Q: The target is a bacterial HTH arsR-type domain-containing protein.

Target sequence: MSLVSDDQLERAASIFRAAGDVSRLKLLHRLSDGEWCVTELAEAAGVGLSTVSQQLRLLRAERIVARRRAGKHIFYSLADAHVSDLIHSAIEHAAEPHSHDRHDDTDGA

Starting nanobody, numbered sequentially along its chain: DVQLQESGGGLVQAGGSLRLSCAASGSVSDFPSMGWWRQAPGKEREFVARIIGAKTPQLADSVKGRFTISIDSAENTLALQMNRLKPEDTAVYYCFAALSRMYWGQGTQVTVSS

Predicted complex (target, then binder):
Amino acid sequence: MSLVSDDQLERAASIFRAAGDVSRLKLLHRLSDGEWCVTELAEAAGVGLSTVSQQLRLLRAERIVARRRAGKHIFYSLADAHVSDLIHSAIEHAAEPHSHDRHDDTDGA
Amino acid sequence: DVQLQESGGGLVQAGGSLRLSCAASGSVSDFPSMGWWRQAPGKEREFVARIIGAKTPQLADSVKGRFTISIDSAENTLALQMNRLKPEDTAVYYCFAALSRMYWGQGTQVTVSS
Repeated sequence: MSLVSDDQLERAASIFRAAGDVSRLKLLHRLSDGEWCVTELAEAAGVGLSTVSQQLRLLRAERIVARRRAGKHIFYSLADAHVSDLIHSAIEHAAEPHSHDRHDDTDGA
Repeated sequence: DVQLQESGGGLVQAGGSLRLSCAASGSVSDFPSMGWWRQAPGKEREFVARIIGAKTPQLADSVKGRFTISIDSAENTLALQMNRLKPEDTAVYYCFAALSRMYWGQGTQVTVSS
């Protein structure tokens, strides 16, 4: 068992806070399929370019998203395979059946 | 202004194939991304496929292995080859090109009968 520093845990918490939003998760899920330009990301998220640019700036500051320039074009992607695995695992887990945890809250009326 | 025109839609039986084309008023290499979205009746639009920088294809999981996207350099068009079509592929297919904004074609109907 390896020791985990408080600094390491703080950085992990910051990553979860940055990704812990449906709008940002939509972006991250789209980015898991390769590189995308900002215009495409805005269209997929159903929001304006300025909003997506702010979200991408946040995600880049946390090293969750990377930016690459190719000539006059700018593309965004997930920063690395660890981030990609994190996003896929979270979404896959959320899609798992709830049969053993299912509760019916309609009988409270 | 970028103008996009789809062609190649139609009616086909399940298991069949169709090839969609998208003609662009500018060079297809000028767009960071071109591709296809589709919209089935009563559903939201969904991503189908795109090509990045006229070079790298990406496809939605629901169509991987059945659809292929490519550039036809001789005709300056984007093409979507759709094989092993299923009734759930029935939709209006819209070509897009991403630049300073999204440009969309008018759409072409694809109907897959069972």

All structures here are predicted, and every verdict on binding is computed from them rather than measured.

How does the first candidate, I52A/A98L, fare?

A: It is predicted to bind more weakly than the starting design. Originally, the binder's Ile52 in CDR2 rests against the target's Phe75, and Ala98 in CDR3 sits against Thr39 and Glu40 on a target helix. The candidate has no reliable modelled position. Shortening one side chain may remove useful nonpolar contact, while enlarging the other may crowd the helix.

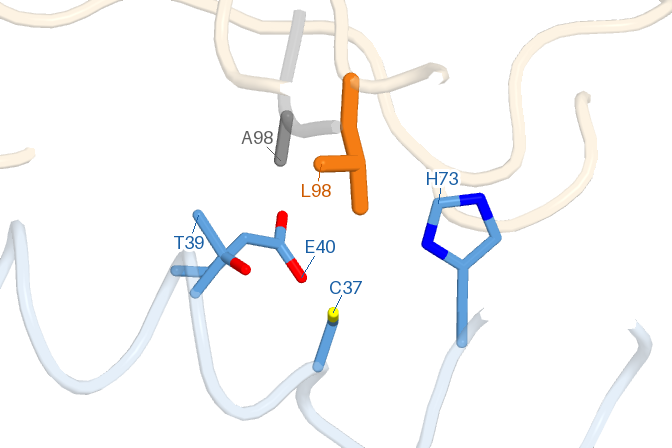
A98L near the target's Cys37, Thr39, Glu40 and His73, with the old side chain in gray, the new one in orange and target residues in blue. Only one of the repeated predictions is pictured each time, with dashes for its possible hydrogen bonds; the description keeps to bonds found in a majority of the models.

Q: What does F96L/L99T do in CDR3?

A: Predicted affinity decreases sharply. In the starting design, Phe96 lies against the target's Glu40, and Leu99 is linked to the target's Thr39 by a backbone hydrogen bond. The candidate cannot be placed with confidence. Losing the aromatic ring could matter, as could threonine's branching close to the backbone.

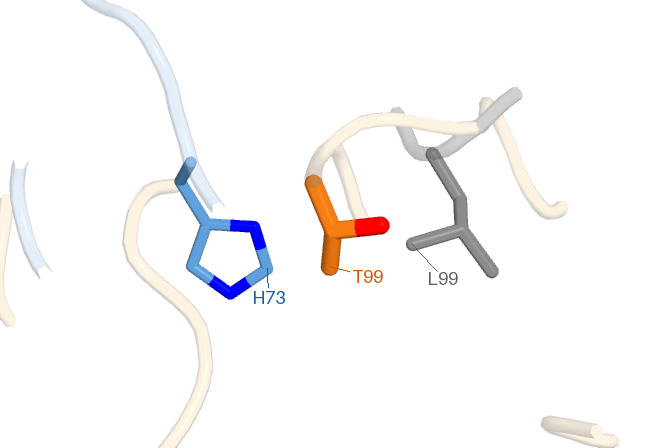
L99T with the target's His73.

Q: And A98T/L99Q?

A: This pair is predicted to diminish binding greatly, and its placement is uncertain. Both mutations put polar side chains where CDR3 meets the target's Thr39 and Glu40. They may disturb the loop's fit against that helix, though their effects cannot be separated.

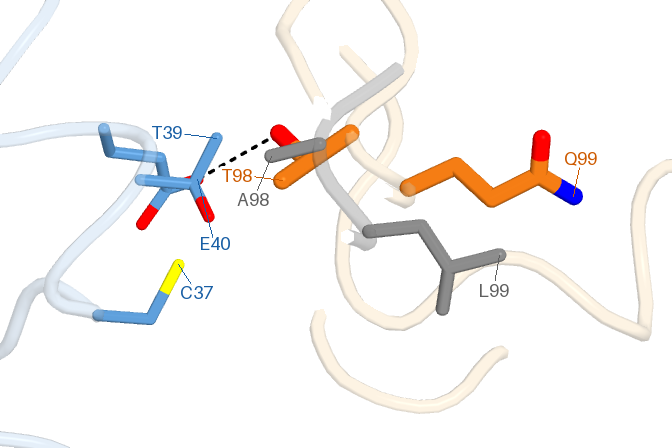
A98T/L99Q beside the target's Cys37, Thr39 and Glu40.

Q: What about S33N/L99M?

A: Predicted binding is weaker. The binder's Ser33, in CDR1, normally nestles against the target's Glu40 and hydrogen-bonds to it. Asparagine can donate hydrogen bonds too, but its greater reach may not suit the spacing. With no dependable model of this complex, Met99 remains an equally possible cause.

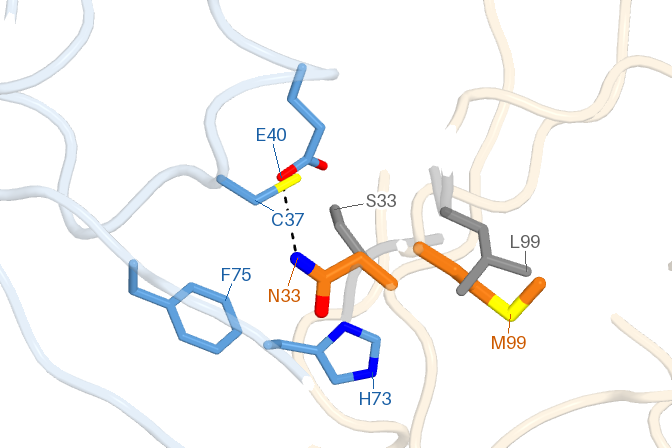
S33N/L99M with the target's Cys37, Glu40, His73 and Phe75.

Q: How does Q58K/S100M compare?

A: Predicted affinity is essentially unchanged, so the starting design remains the running best. Gln58 in CDR2 hydrogen-bonds to the backbone of the target's Asp33, whereas Lys58 finds no consistent partner. In CDR3, Met100 only grazes the target's Thr39 and Leu49, as serine does. The binder's Arg50 also loses its close fit against the target's Glu40. The contacts do not explain why these losses are tolerated.

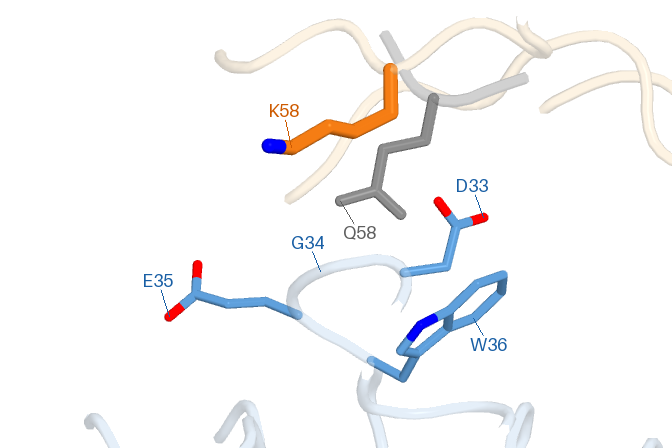
Q58K beside the target's Asp33, Gly34, Glu35 and Trp36.

Q: What happens with R50E/I52V in CDR2?

A: The candidate is predicted to bind far more weakly. The binder's Arg50 forms a salt bridge with the target's Glu40, hydrogen-bonds to the backbone of Glu35 and lies against Trp36. Glutamate would bring a negative charge to this acidic patch, while Val52 offers the target's Phe75 less surface. Repulsion is plausible, but no trustworthy binding arrangement emerges.

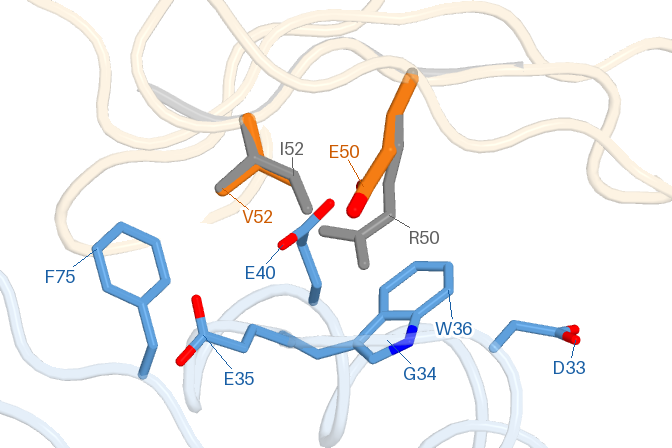
R50E/I52V overlaid on the running best's pose, near the target's Glu35, Trp36, Glu40 and Phe75.

Q: And R50L by itself?

A: It is predicted to diminish binding severely, leaving the nanobody's position unresolved. Leucine could in principle lie against the target's Trp36, but its side chain can supply neither the salt bridge nor the hydrogen bond. This lone mutation suggests that those polar interactions matter.

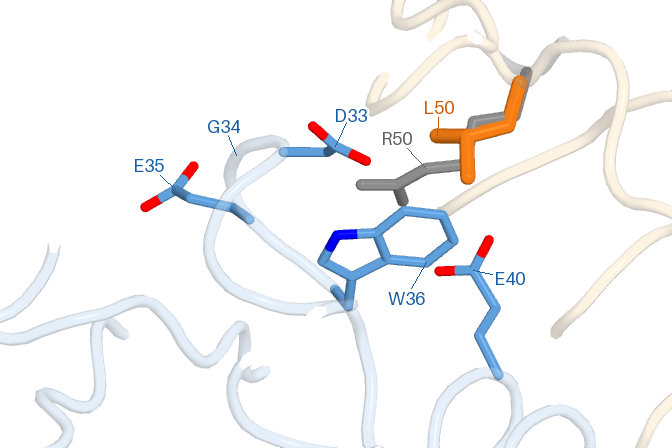
R50L overlaid on the running best's pose, near the target's Glu35, Trp36 and Glu40.

Q: What does R50I give?

A: Predicted binding is again much weaker, with no convincing placement. Isoleucine branches differently from leucine but likewise has nothing to offer the charge on the target's Glu40. Nonpolar bulk appears to be a poor substitute for a long, positive side chain here.

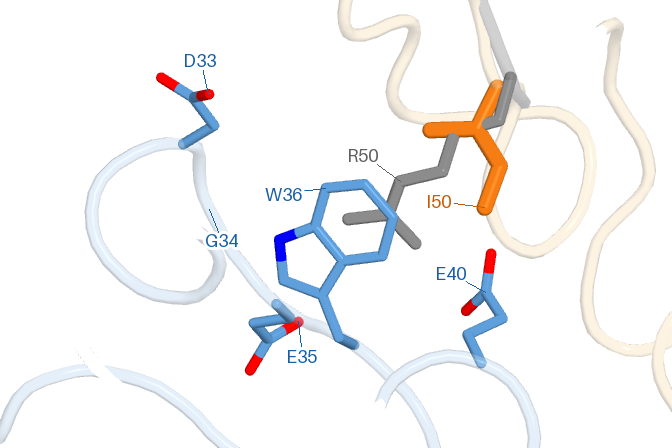
R50I overlaid on the running best's pose, beside the target's Glu35, Trp36 and Glu40.

Q: How about P32Y/F96L?

A: Predicted affinity decreases. Pro32 in CDR1 tucks against the target's Cys37, His73 and Phe75. Tyrosine is larger and lacks proline's restraint on the backbone, while Leu96 removes the ring beside the target's Glu40. Either could spoil the fit, and the modelled complex is too uncertain to say which.

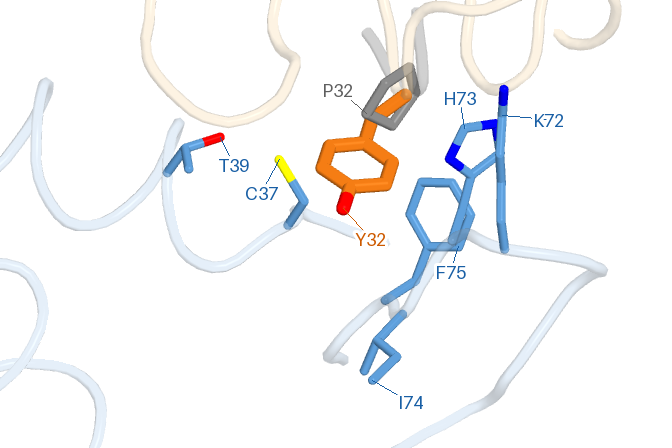
P32Y among the target's Cys37, Thr39, His73 and Phe75.

Q: And P32Y/A98S?

A: This candidate is also predicted to bind more weakly, without settling into a clear position. Ser98 adds a hydroxyl where alanine meets the target's Thr39 and Glu40. The tyrosine shared with the previous candidate casts suspicion on replacing Pro32, but it is never tested alone.

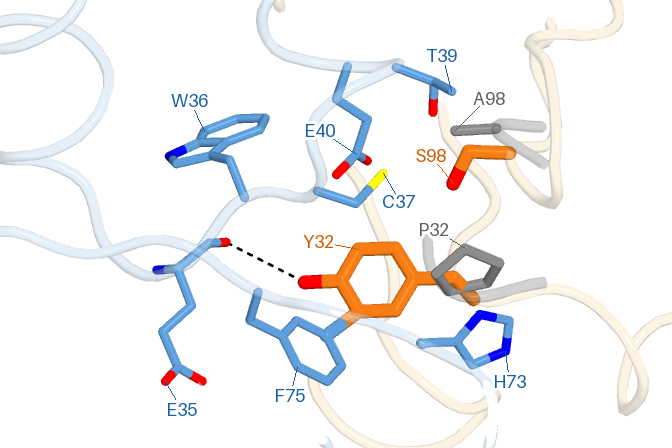
P32Y/A98S near the target's Cys37, Thr39, Glu40, His73 and Phe75.

Q: What is the effect of D30F in CDR1?

A: It is predicted to diminish binding. The binder's Asp30 only brushes the target's His73, and the phenylalanine version has no reliable placement. So slight a contact does not explain the loss; an effect on the loop's shape is one possibility.

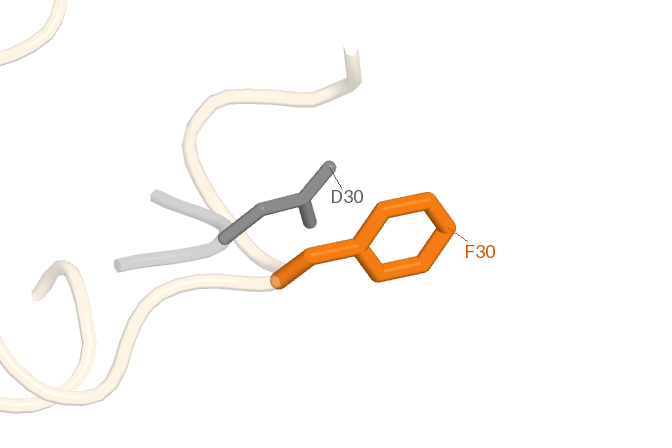
D30F, with no target residue close enough to be drawn.

Q: What comes of P32I/R50L?

A: Predicted binding is far weaker, and the docking is uncertain. Isoleucine replaces the proline ring beside the target's Cys37, His73 and Phe75, while leucine removes the charge facing Glu40. R50L alone already causes a large predicted loss, so little can be learned about Ile32.

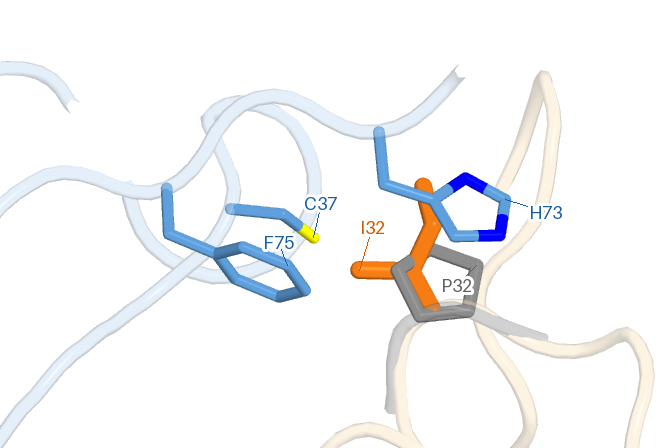
P32I overlaid on the running best's pose, with the target's Cys37, His73 and Phe75.

Q: How does R50K/Q58H do?

A: It is predicted to bind more tightly and becomes the running best. Lys50 preserves the salt bridge to the target's Glu40, the hydrogen bond to Glu35's backbone and the contact with Trp36, though it fits less closely against Glu40. His58 keeps the hydrogen bond to the backbone of the target's Asp33, adds one to its side chain, and lies against Asp33 and Gly34. Retaining the charge while gripping this loop more fully may explain the gain, but neither mutation is isolated.

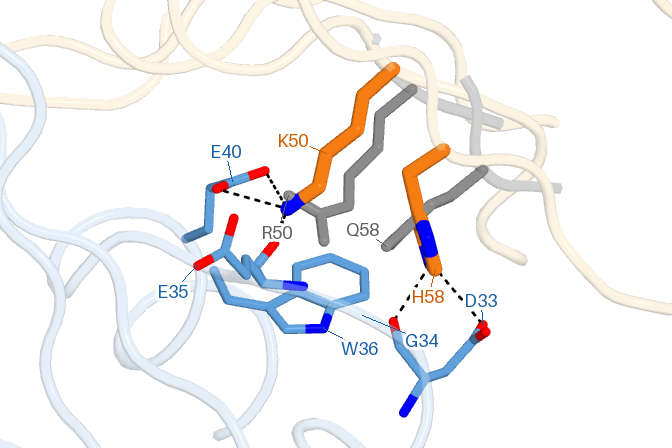
R50K/Q58H with the target's Asp33, Gly34, Glu35, Trp36 and Glu40.

Q: On that background, what does I52P/S100L do?

A: Predicted affinity decreases. In the running best, Ile52 contacts both Glu35 and Phe75 of the target; proline keeps only Phe75. Leu100 stays at the fringe, skimming the target's Thr39 and Leu49. The lost contact or a stiffer CDR2 may contribute, although Leu100 cannot be excluded.

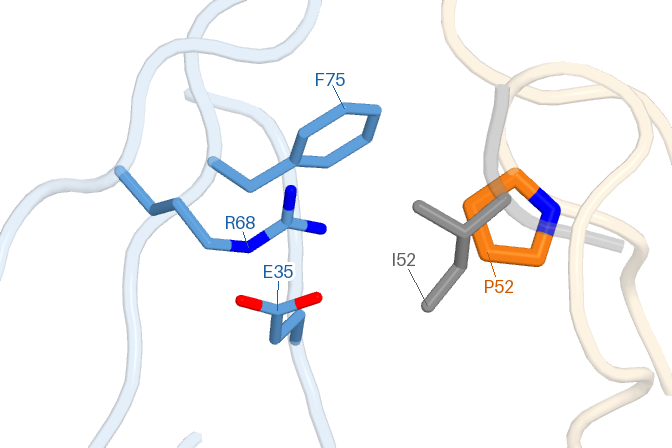
I52P near the target's Glu35, Arg68 and Phe75.

Q: And I52F/S100Y?

A: Predicted binding is weaker than for the running best. Phe52 meets the target's Glu35 and Phe75 just as isoleucine does, and Tyr100 remains marginal beside Thr39 and Leu49. The rings gain no new partners, and the contacts leave the decline unexplained.

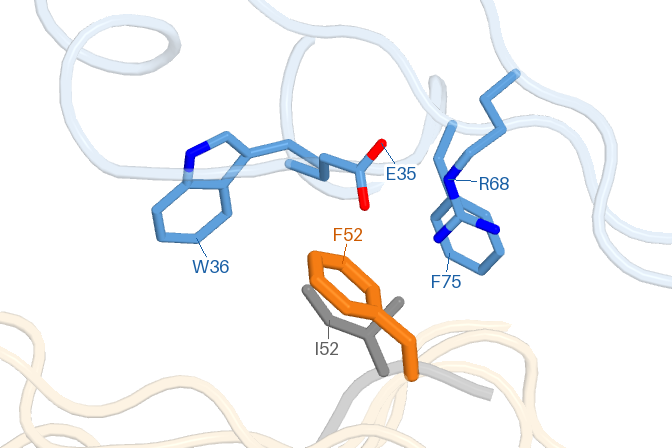
I52F beside the target's Glu35, Trp36, Arg68 and Phe75.

Q: What about G53M/L99G?

A: The pair is predicted to boost binding, and both mutations join the running best. Gly53 in CDR2 hardly reaches the target's Phe75, whereas methionine spreads across Ala70, His73 and Phe75 on the target's strands. Gly99 retains the backbone hydrogen bond to Thr39, which evidently needs no leucine side chain. Elsewhere, the binder's Trp104 gains a hydrogen bond to the target's Glu43, and Ser33 loses its snug contact with Glu40. Covering the strand surface is an attractive explanation, but glycine's flexibility may help too.

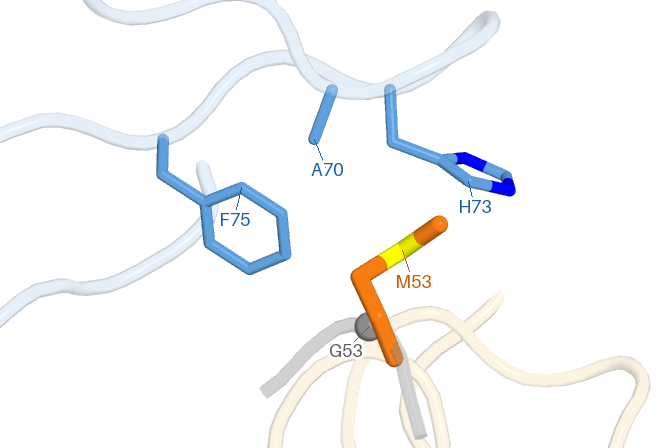
G53M with the target's Ala70, His73 and Phe75.

Q: What does M102F do in CDR3?

A: Predicted affinity increases, so Phe102 is carried forward. Like methionine, it lies against Thr39, Glu40 and Glu43 on the target's helix. Since the partners are the same, the gain may come from a broad, rigid ring covering them better than a flexible chain.

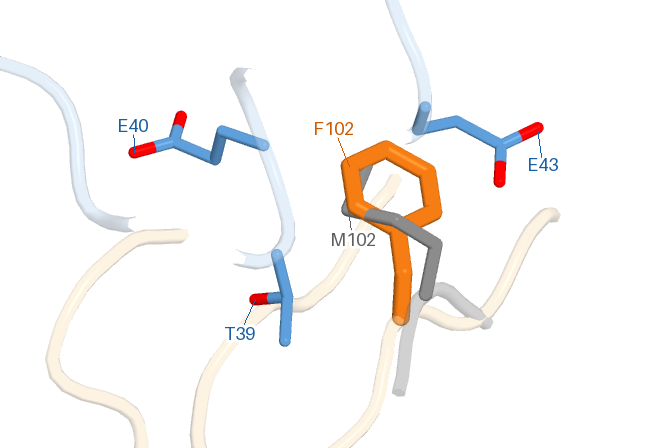
M102F against the target's Thr39, Glu40 and Glu43.

Q: And S100D?

A: Predicted binding stays about the same, and the running best keeps Ser100. Serine and aspartate both make only glancing contact with the target's Thr39, which probably explains why the added charge matters so little.

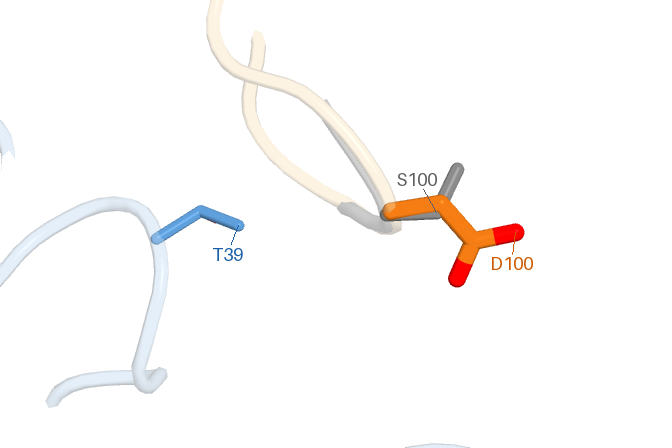
S100D beside the target's Thr39.

Q: What happens with M53K?

A: It is predicted to bind much more weakly, so Met53 stays. Lysine still reaches the target's Ala70 but loses His73 and Phe75. The two side chains are similar in length, which suggests that this patch prefers methionine's nonpolar surface to a charged tip.

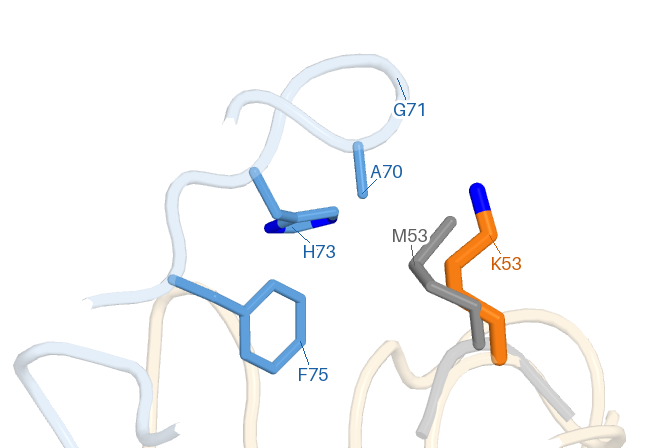
M53K near the target's Ala70, Gly71, His73 and Phe75.

Q: Which design is best overall?

A: The one carrying R50K/G53M/Q58H/L99G/M102F. It is predicted to bind far more tightly than the starting design, and its interface is modelled with confidence.

Final sequence: DVQLQESGGGLVQAGGSLRLSCAASGSVSDFPSMGWWRQAPGKEREFVAKIIMAKTPHLADSVKGRFTISIDSAENTLALQMNRLKPEDTAVYYCFAAGSRFYWGQGTQVTVSS

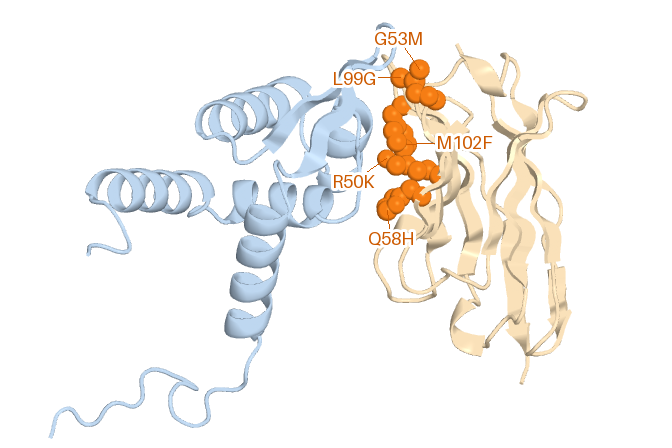
The whole final complex, with the target in pale blue, the binder in pale orange and the side chains that differ from the start as orange spheres.

Q: What does this target want from a binder?

A: The predictions favor a long, positive side chain at binder position 50, pairing with the target's Glu40 while reaching Glu35's backbone and Trp36. Beside it, they favor hydrogen bonding to the target's Asp33, supplied by His58. On the target's strands, they favor nonpolar cover: Met53 across Ala70, His73 and Phe75, with Pro32 and Ile52 also meeting Phe75.

Along the target's helix, the favored design places aromatic Phe102 against Thr39, Glu40 and Glu43. Phe96, small Ala98 and hydrogen-bonding Ser33 gather around Glu40, while Gly99 holds Thr39 through a backbone hydrogen bond. The binder's framework contributes aromatic contacts too, though these go untested: Trp37 with the target's Arg30 and Ala44, Phe47 with Trp36, and Trp104 with Glu43.

The clearest things to avoid, by these predictions, are losing the positive charge at position 50, putting lysine at 53 and putting phenylalanine at 30. Replacing Pro32, Ser33, Ile52, Phe96 or Ala98 also looks unfavorable, though that evidence comes only from paired mutations. Position 100 sits at the edge of the interface and shows no predicted benefit in any candidate that changes it.